Engineer: The target is the Mor transcription activator domain-containing protein from Levilactobacillus.

Target sequence: MEKTENWQTLYQEMARIIGAAATEELFKHFTGSQLYFPTRLLDPKKEAEMIWQERQHGVPVDVLAQSHGYSARHIRRLLKEVESEKNDDQH

Starting nanobody: QVQLQESGGGLVQPGGSLRLSCAASGFTISRNDGRWYRQAPGEEREFVAFITGKDGSTNYADSVKGRFTISRDNGKNTLYLQMNSLKPEDTAVYFCVAIDLLKDLSWGQGTQVTVSS

The predicted pose of the binder on its target:
């Protein structure tokens, strides 16, 4: 793309992946910032709620662990934490 | 675009067997996790079986262990559910589900299984 050839390498690489228009929006909003890209896409609290909902539909803890990339122990802890929060919100 | 098409449902007597198939397009069965869910009339969907894309490990709901077997044929890009020793309680619409790397679920349209004498 003729417009992007004068961009810094990072922005040219981004434009190759997500397109020039999307890259311009990232530049506008984040120029001068330090960004860390977490290894997990999902928000931890929202993922815990998803896990809890799947559990209510009978998904075994071992399947939840495999599907979400956690240990079974961690899944059990997340489920306990979500249940506790739901009880507190009812008060 | 991911598309899943279930087939193989029908009417069967208690103790009988059925094999459900789920043909996938826009999605590679061998690289992704697959699940079967079912939904009886007036009830919420419930988990039935799981196969991981990583190494083909399987897991099952307690109610179907020993009777149902999930599998796949990578050459045909198809997920299967072999259902043996069927009971009236197994009557439901069965859904094939694929799970991508971003944990997005793709659902098929469902196939009816009716177990009745």
């Amino acid at each position: 793309m003729e417009k992007t050839e004068n961009w810094q390498t990072l922005y040219q690489e981004m434009a190759r992946i997500i397109g020039a228009a999307a890259t311009e929006e990232l530049f506008k909003h984040f120029t001068g910032s330090q960004l860390y890209f977490p290894t997990r896409l999902l928000d931890p609290k929202k993922e815990a709620e998803m896990i809890w909902q799947e559990r209510q539909h009978g998904v075994p803890v071992d399947v939840l662990a495999q599907s979400h990339g956690y240990s079974a122990r961690h899944i059990r802890r997340l489920l306990k934490e979500v249940e506790s929060e739901k009880n507190d919100d009812q008060h | 675009q991911v598309q899943l098409q279930e087939s193989g449902g029908g009417l069967v007597q208690p103790g009988g067997s059925l094999r459900l198939s789920c043909a996938a397009s826009g999605f590679t069965i061998s690289r992704n996790d697959g699940r079967w869910y079912r939904q009886a009339p007036g009830e919420e969907r419930e988990f039935v079986a799981f196969i991981t894309g990583k190494d083909g490990s399987t897991n099952y709901a307690d109610s179907v262990k020993g009777r149902f077997t999930i599998s796949r044929d990578n050459g045909k890009n198809t997920l299967y559910l072999q259902m043996n020793s069927l009971k009236p309680e197994d009557t439901a619409v069965y859904f094939c589900v694929a799970i991508d790397l971003l944990k997005d679920l793709s659902w098929g349209q469902g196939t009816q299984v009716t177990v009745s004498s």

Analyst: All structures and outcomes here are computed predictions, and real binding may differ.

Engineer: Numbering each chain sequentially, what do S57L in the binder's CDR2 and K103S in its CDR3 do?

Analyst: The starting design has no reliable placement on the target, so neither old residue has assignable contacts. The variant is a poorer predicted binder. Its placement is also uncertain, leaving the decline unexplained.

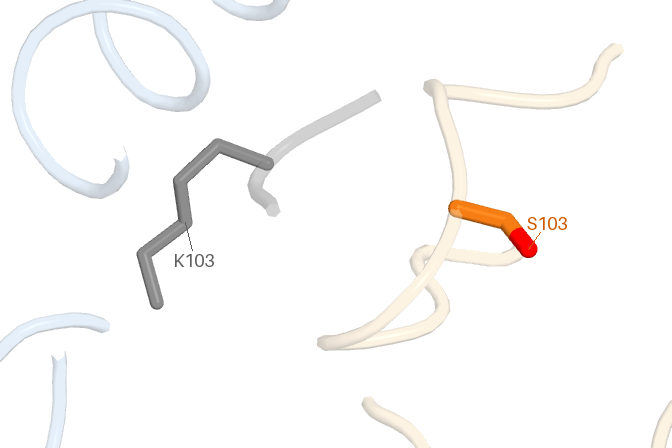
K103S is shown with the old binder laid onto the new pose, the old side chain gray and the new orange, with no target residue (otherwise blue) near enough to draw. The close-ups each come from a single predicted structure, whose polar contacts are dashed; the text counts only contacts that most of the models share.

Engineer: Back on the starting design, what about D33T in CDR1 with L102H in CDR3?

Analyst: D33 and L102 likewise have no known partners. This pair is inferior by the score, and no dependable pose emerges to say why. The starting design remains the current lead.

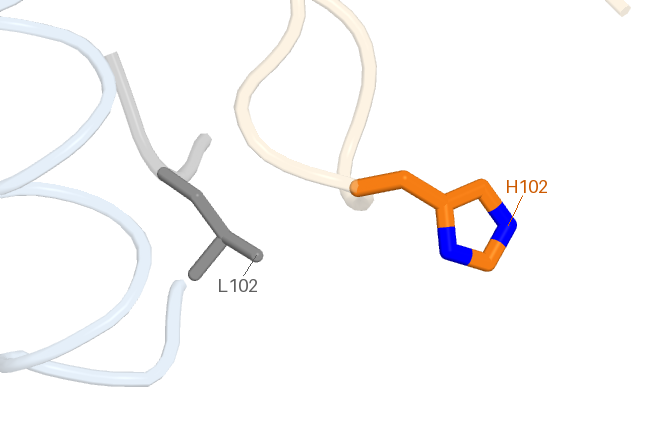
L102H is shown with the old binder laid onto the new pose and no target residue within drawing range.

Engineer: And D33E with L102A, at those same positions?

Analyst: From the same unplaced start, the modelled interface improves greatly, making this the current lead. E33 rests against target S67 and hydrogen bonds to it, while A102 grazes target L41, L42 and M50. Glutamate's extra reach may allow that bond, and alanine may relieve crowding, but their contributions cannot be separated.

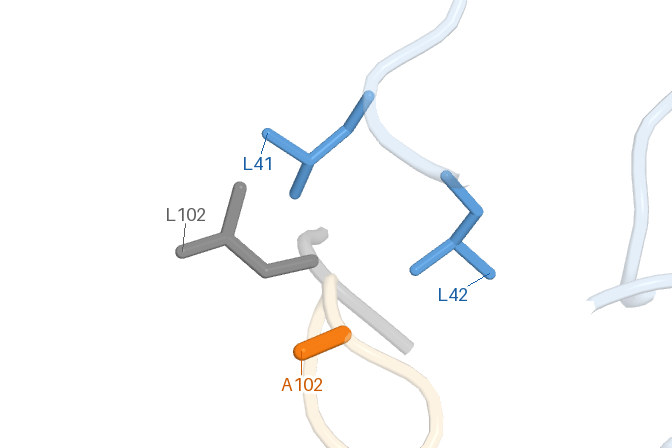
L102A is shown beside target L41 and L42.

Engineer: With those carried forward, how do F50I in CDR2 and L101F in CDR3 fare?

Analyst: F50 lies against target V63 and Q66, and L101 only brushes target L41 and L42. The result is about level by the score, so neither replacement is kept. I50 retains only V63, F101 settles against L41, and binder T52 picks up Q66. Gains in packing may offset what the smaller isoleucine loses.

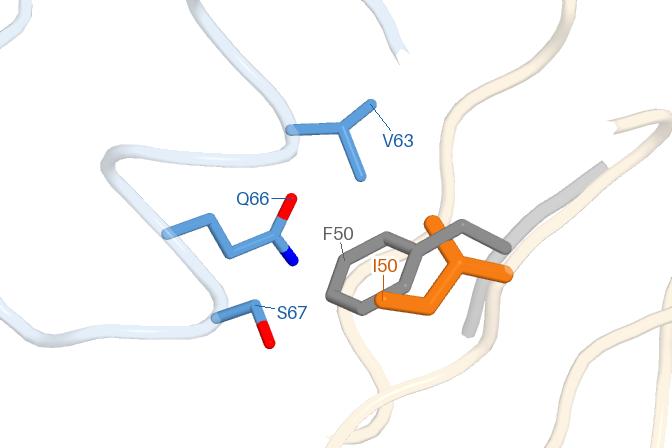
F50I is shown with target V63, Q66 and S67.

Engineer: What happens with S57R and K103S?

Analyst: S57 makes only glancing contact with target Q66. K103 lies against target L42, M50 and H68 and hydrogen bonds to S67, including its backbone. The variant is a far poorer predicted binder and can no longer be placed reliably. Serine is probably too short to do lysine's work, though the bulky arginine could also interfere.

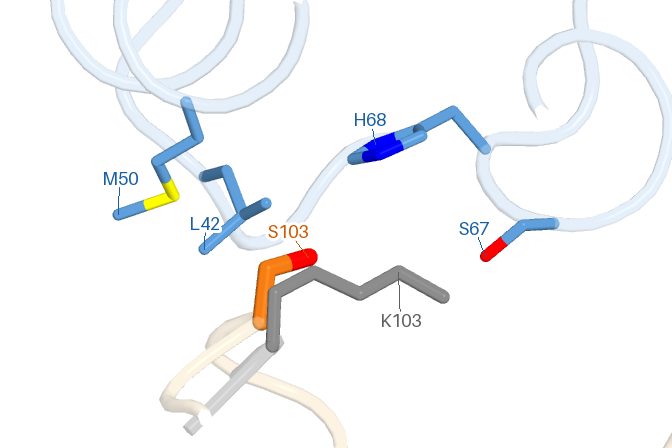
K103S is shown with target L42, M50, S67 and H68.

Engineer: Suppose the replacements are A102P and K103Q?

Analyst: A102 skims target L41, L42 and M50, next to K103's packing and its bonds to target S67. The modelled interface deteriorates sharply, leaving no trustworthy pose. Glutamine can hydrogen bond but lacks lysine's charge and some of its reach, while proline may distort the loop. Either could be responsible.

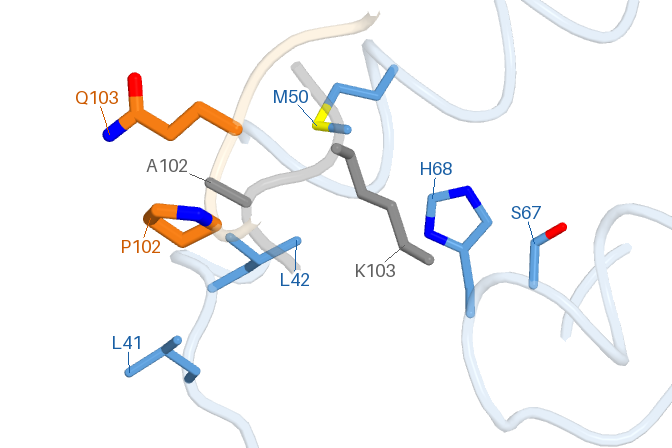
K103Q and A102P are shown with target L41, L42, M50, S67 and H68.

Engineer: How about R35K in CDR1 together with F50M?

Analyst: R35 forms a salt bridge with target E54 and a hydrogen bond to target S67, while F50 covers target V63 and Q66. This design is far inferior by the score, and its contacts are uncertain. Lysine keeps the charge but may not span both partners as arginine's branched tip does. Losing the aromatic ring could matter too.

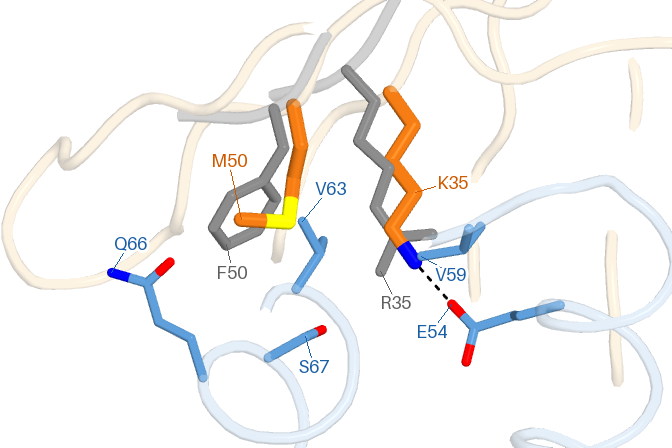
F50M and R35K are shown with target E54, V59, V63, Q66 and S67.

Engineer: What does a round with E33D and R35F give?

Analyst: Both old residues hydrogen bond to target S67, and R35 also pairs with target E54. The result is a much poorer predicted binder with no settled position. Aspartate may fall short of S67, and phenylalanine cannot supply either of arginine's polar interactions.

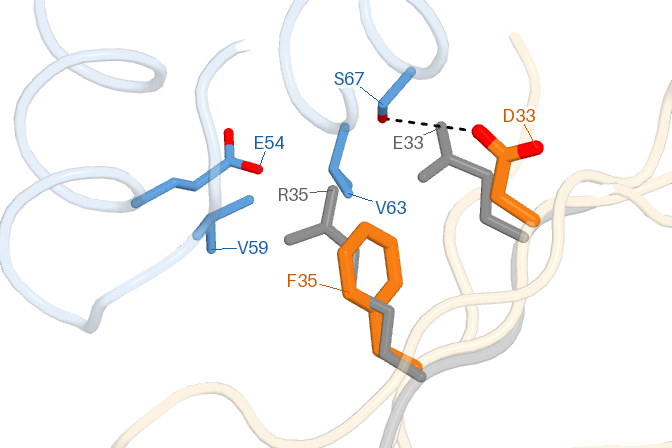
R35F and E33D are shown with target E54, V59, V63 and S67.

Engineer: And R35K paired with A102F?

Analyst: R35 links target E54 and S67, and A102 sits at the edge of target L41, L42 and M50. The modelled interface deteriorates severely, and no new contacts can be trusted. Phenylalanine might be too large despite its hydrophobic surroundings, but R35K also appears in another large decline and could account for this one alone.

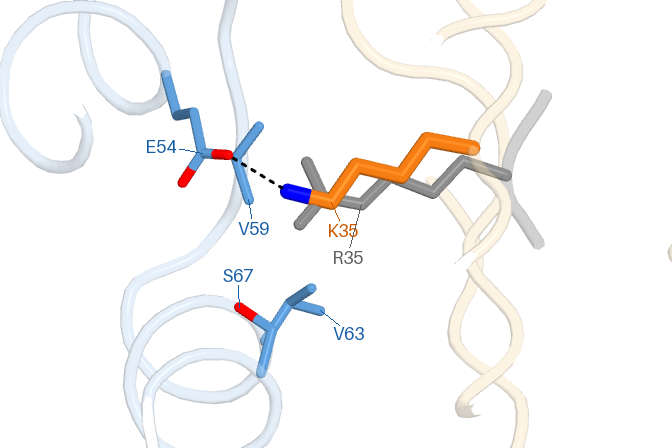
R35K is shown with target E54, V59, V63 and S67.

Engineer: What follows from R35S with F50D?

Analyst: These replace the arginine bonded to target E54 and S67 and the ring lying on target V63 and Q66. The variant is greatly inferior by the score and lacks a credible pose. Serine cannot form the salt bridge, and a charged aspartate is probably ill suited to covering valine.

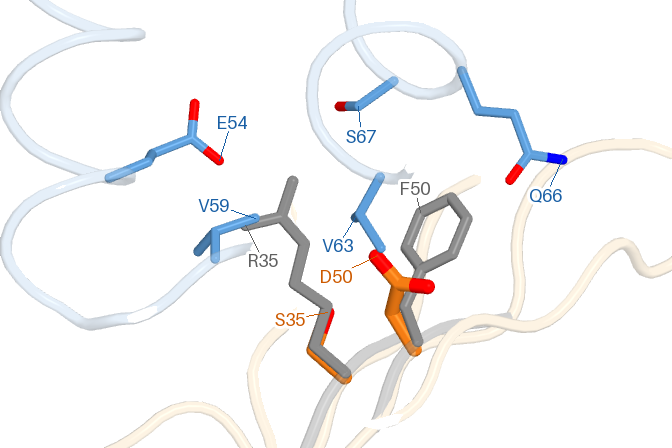
F50D and R35S are shown with the variant laid onto the earlier design's pose, near target E54, V59, V63, Q66 and S67.

Engineer: What if those positions take R35H and F50Y?

Analyst: Again, R35 starts with target E54 and S67, and F50 with target V63 and Q66. This is a far poorer predicted binder, with its placement unresolved. Histidine is shorter than arginine and mostly neutral, so losing the salt bridge is a plausible cause. Tyrosine preserves the ring, although its hydroxyl may bring a cost of its own.

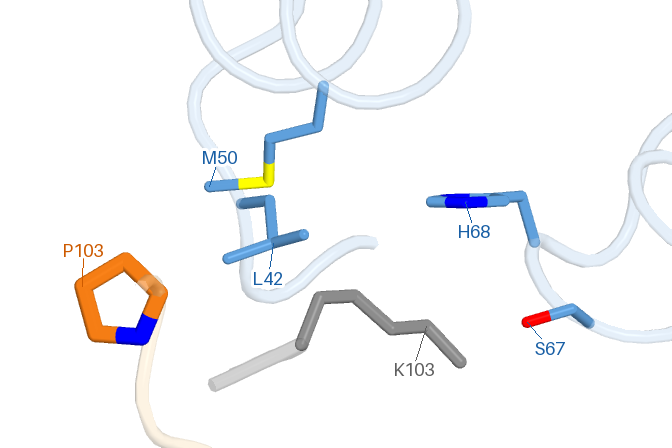
K103P is shown with the variant laid onto the earlier design's pose, near target L42, M50, S67 and H68.

Engineer: In the order of rounds, E33D with K103P comes just before that histidine and tyrosine pair. How does it compare with the same lead?

Analyst: E33 and K103 both bond to target S67, and K103 also leans on target L42, M50 and H68. The modelled interface deteriorates heavily, with no reliable pose. Proline removes lysine's reach and amino group and constrains the backbone, while aspartate shortens another S67 partner. Like R35H with F50Y, this pair may disrupt the bonding around S67.

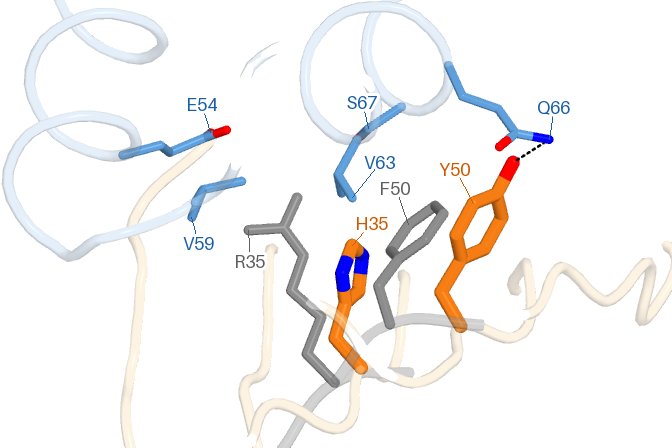
F50Y and R35H are shown with target E54, V59, V63, Q66 and S67.

Engineer: How does E33A with L101I turn out?

Analyst: E33 touches and hydrogen bonds to target S67, whereas L101 has only faint contact with target L41 and L42. The design is far inferior by the score and cannot be positioned with confidence. Losing glutamate's hydrogen bond seems the likelier cause, though isoleucine's branching near the backbone could also alter CDR3.

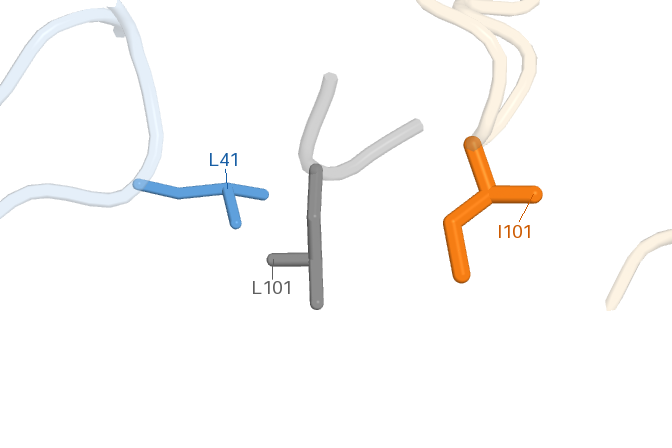
L101I is shown with the variant laid onto the earlier design's pose, beside target L41.

Engineer: What about T52S in CDR2 with L101F?

Analyst: T52 just reaches target Q66, and L101 brushes target L41 and L42. This is a better predicted binder, and it becomes the current lead. F101 rests against L41, S52 still only grazes Q66, and binder S57 gains a hydrogen bond to Q66. The ring may cover leucine more fully, and the smaller serine may let CDR2 settle. L101F gives no net gain alongside F50I, so it cannot take sole credit.

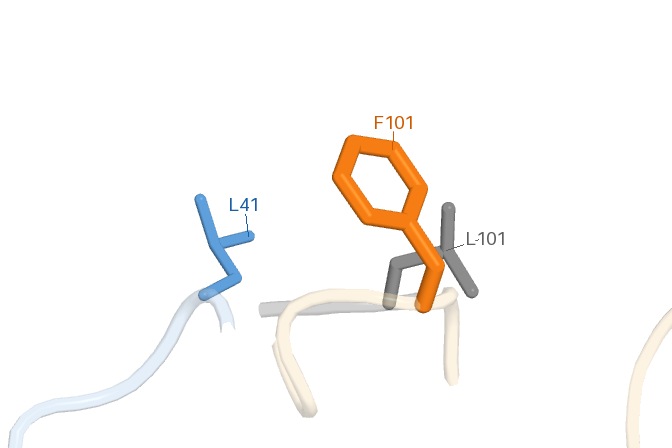
L101F is shown beside target L41.

Engineer: Building on that, what do N32Y in CDR1 and L105W in CDR3 do?

Analyst: Neither old residue has a consistent contact with the target. The modelled interface improves, and both replacements join the current lead. W105 lies against target E54, and binder K103 renews its packing with target M50, while Y32 finds no steady partner. Tryptophan's broad ring probably reaches surface that leucine misses, although an indirect effect of tyrosine remains possible.

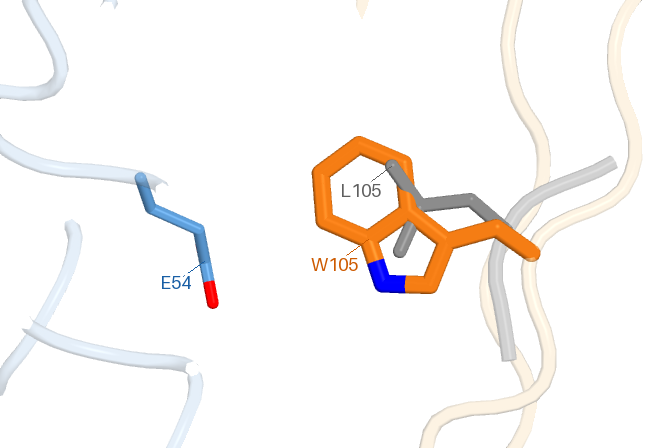
L105W is shown beside target E54.

Engineer: And E33H with W105N on that design?

Analyst: E33 touches and bonds to target S67, and W105 covers target E54. The variant is a much poorer predicted binder. H33 still touches S67 but makes no hydrogen bond, N105 has no lasting contact, and binder K103 loses a hydrogen bond to S67. Binder R35 and Y37 gain packing against target V59, which apparently cannot make up for the lost bonds and ring.

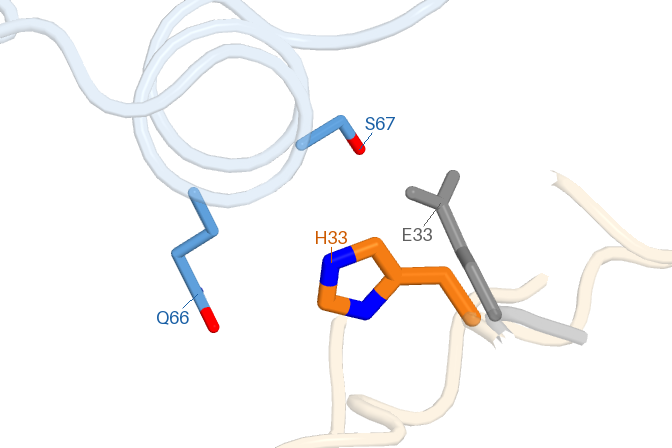
E33H is shown with target Q66 and S67.

Engineer: Which design is best overall?

Analyst: It is the one carrying D33E, L102A, T52S, L101F, N32Y and L105W. It is far superior to the start by the score, with moderate confidence in its predicted interface.

Final sequence: QVQLQESGGGLVQPGGSLRLSCAASGFTISRYEGRWYRQAPGEEREFVAFISGKDGSTNYADSVKGRFTISRDNGKNTLYLQMNSLKPEDTAVYFCVAIDFAKDWSWGQGTQVTVSS

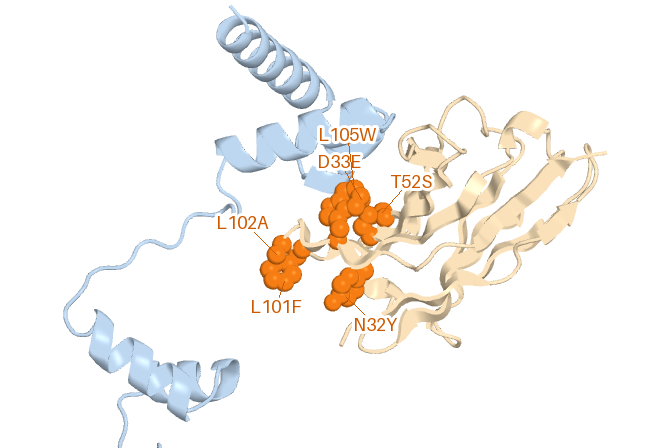
The final complex is shown with the target pale blue, the binder pale orange and side chains that differ from the start as orange spheres.

Engineer: What does this target want from a binder?

Analyst: The predictions favor long polar side chains converging on target S67: glutamate at binder position 33, arginine at 35 and lysine at 103. The arginine also pairs with target E54, and the lysine lies against target L42, M50 and H68.

Around that center they favor aromatic packing, with binder F50 on target V63 and Q66, F101 on target L41, and W105 on target E54. Binder S57 bonds to target Q66, and binder N59 meets target V63. The binder's framework contributes too, though it is never varied: E44 bonds to target H57, while F47 makes a backbone bond to H57 and covers target G58, V59, P60 and V63.

They favor keeping alanine at binder position 102, and disfavor designs that shorten or change the chemistry of 33, 35 or 103, or trade the ring at 105 for a small polar group. Because every round pairs its replacements, each preference for a single position remains an inference.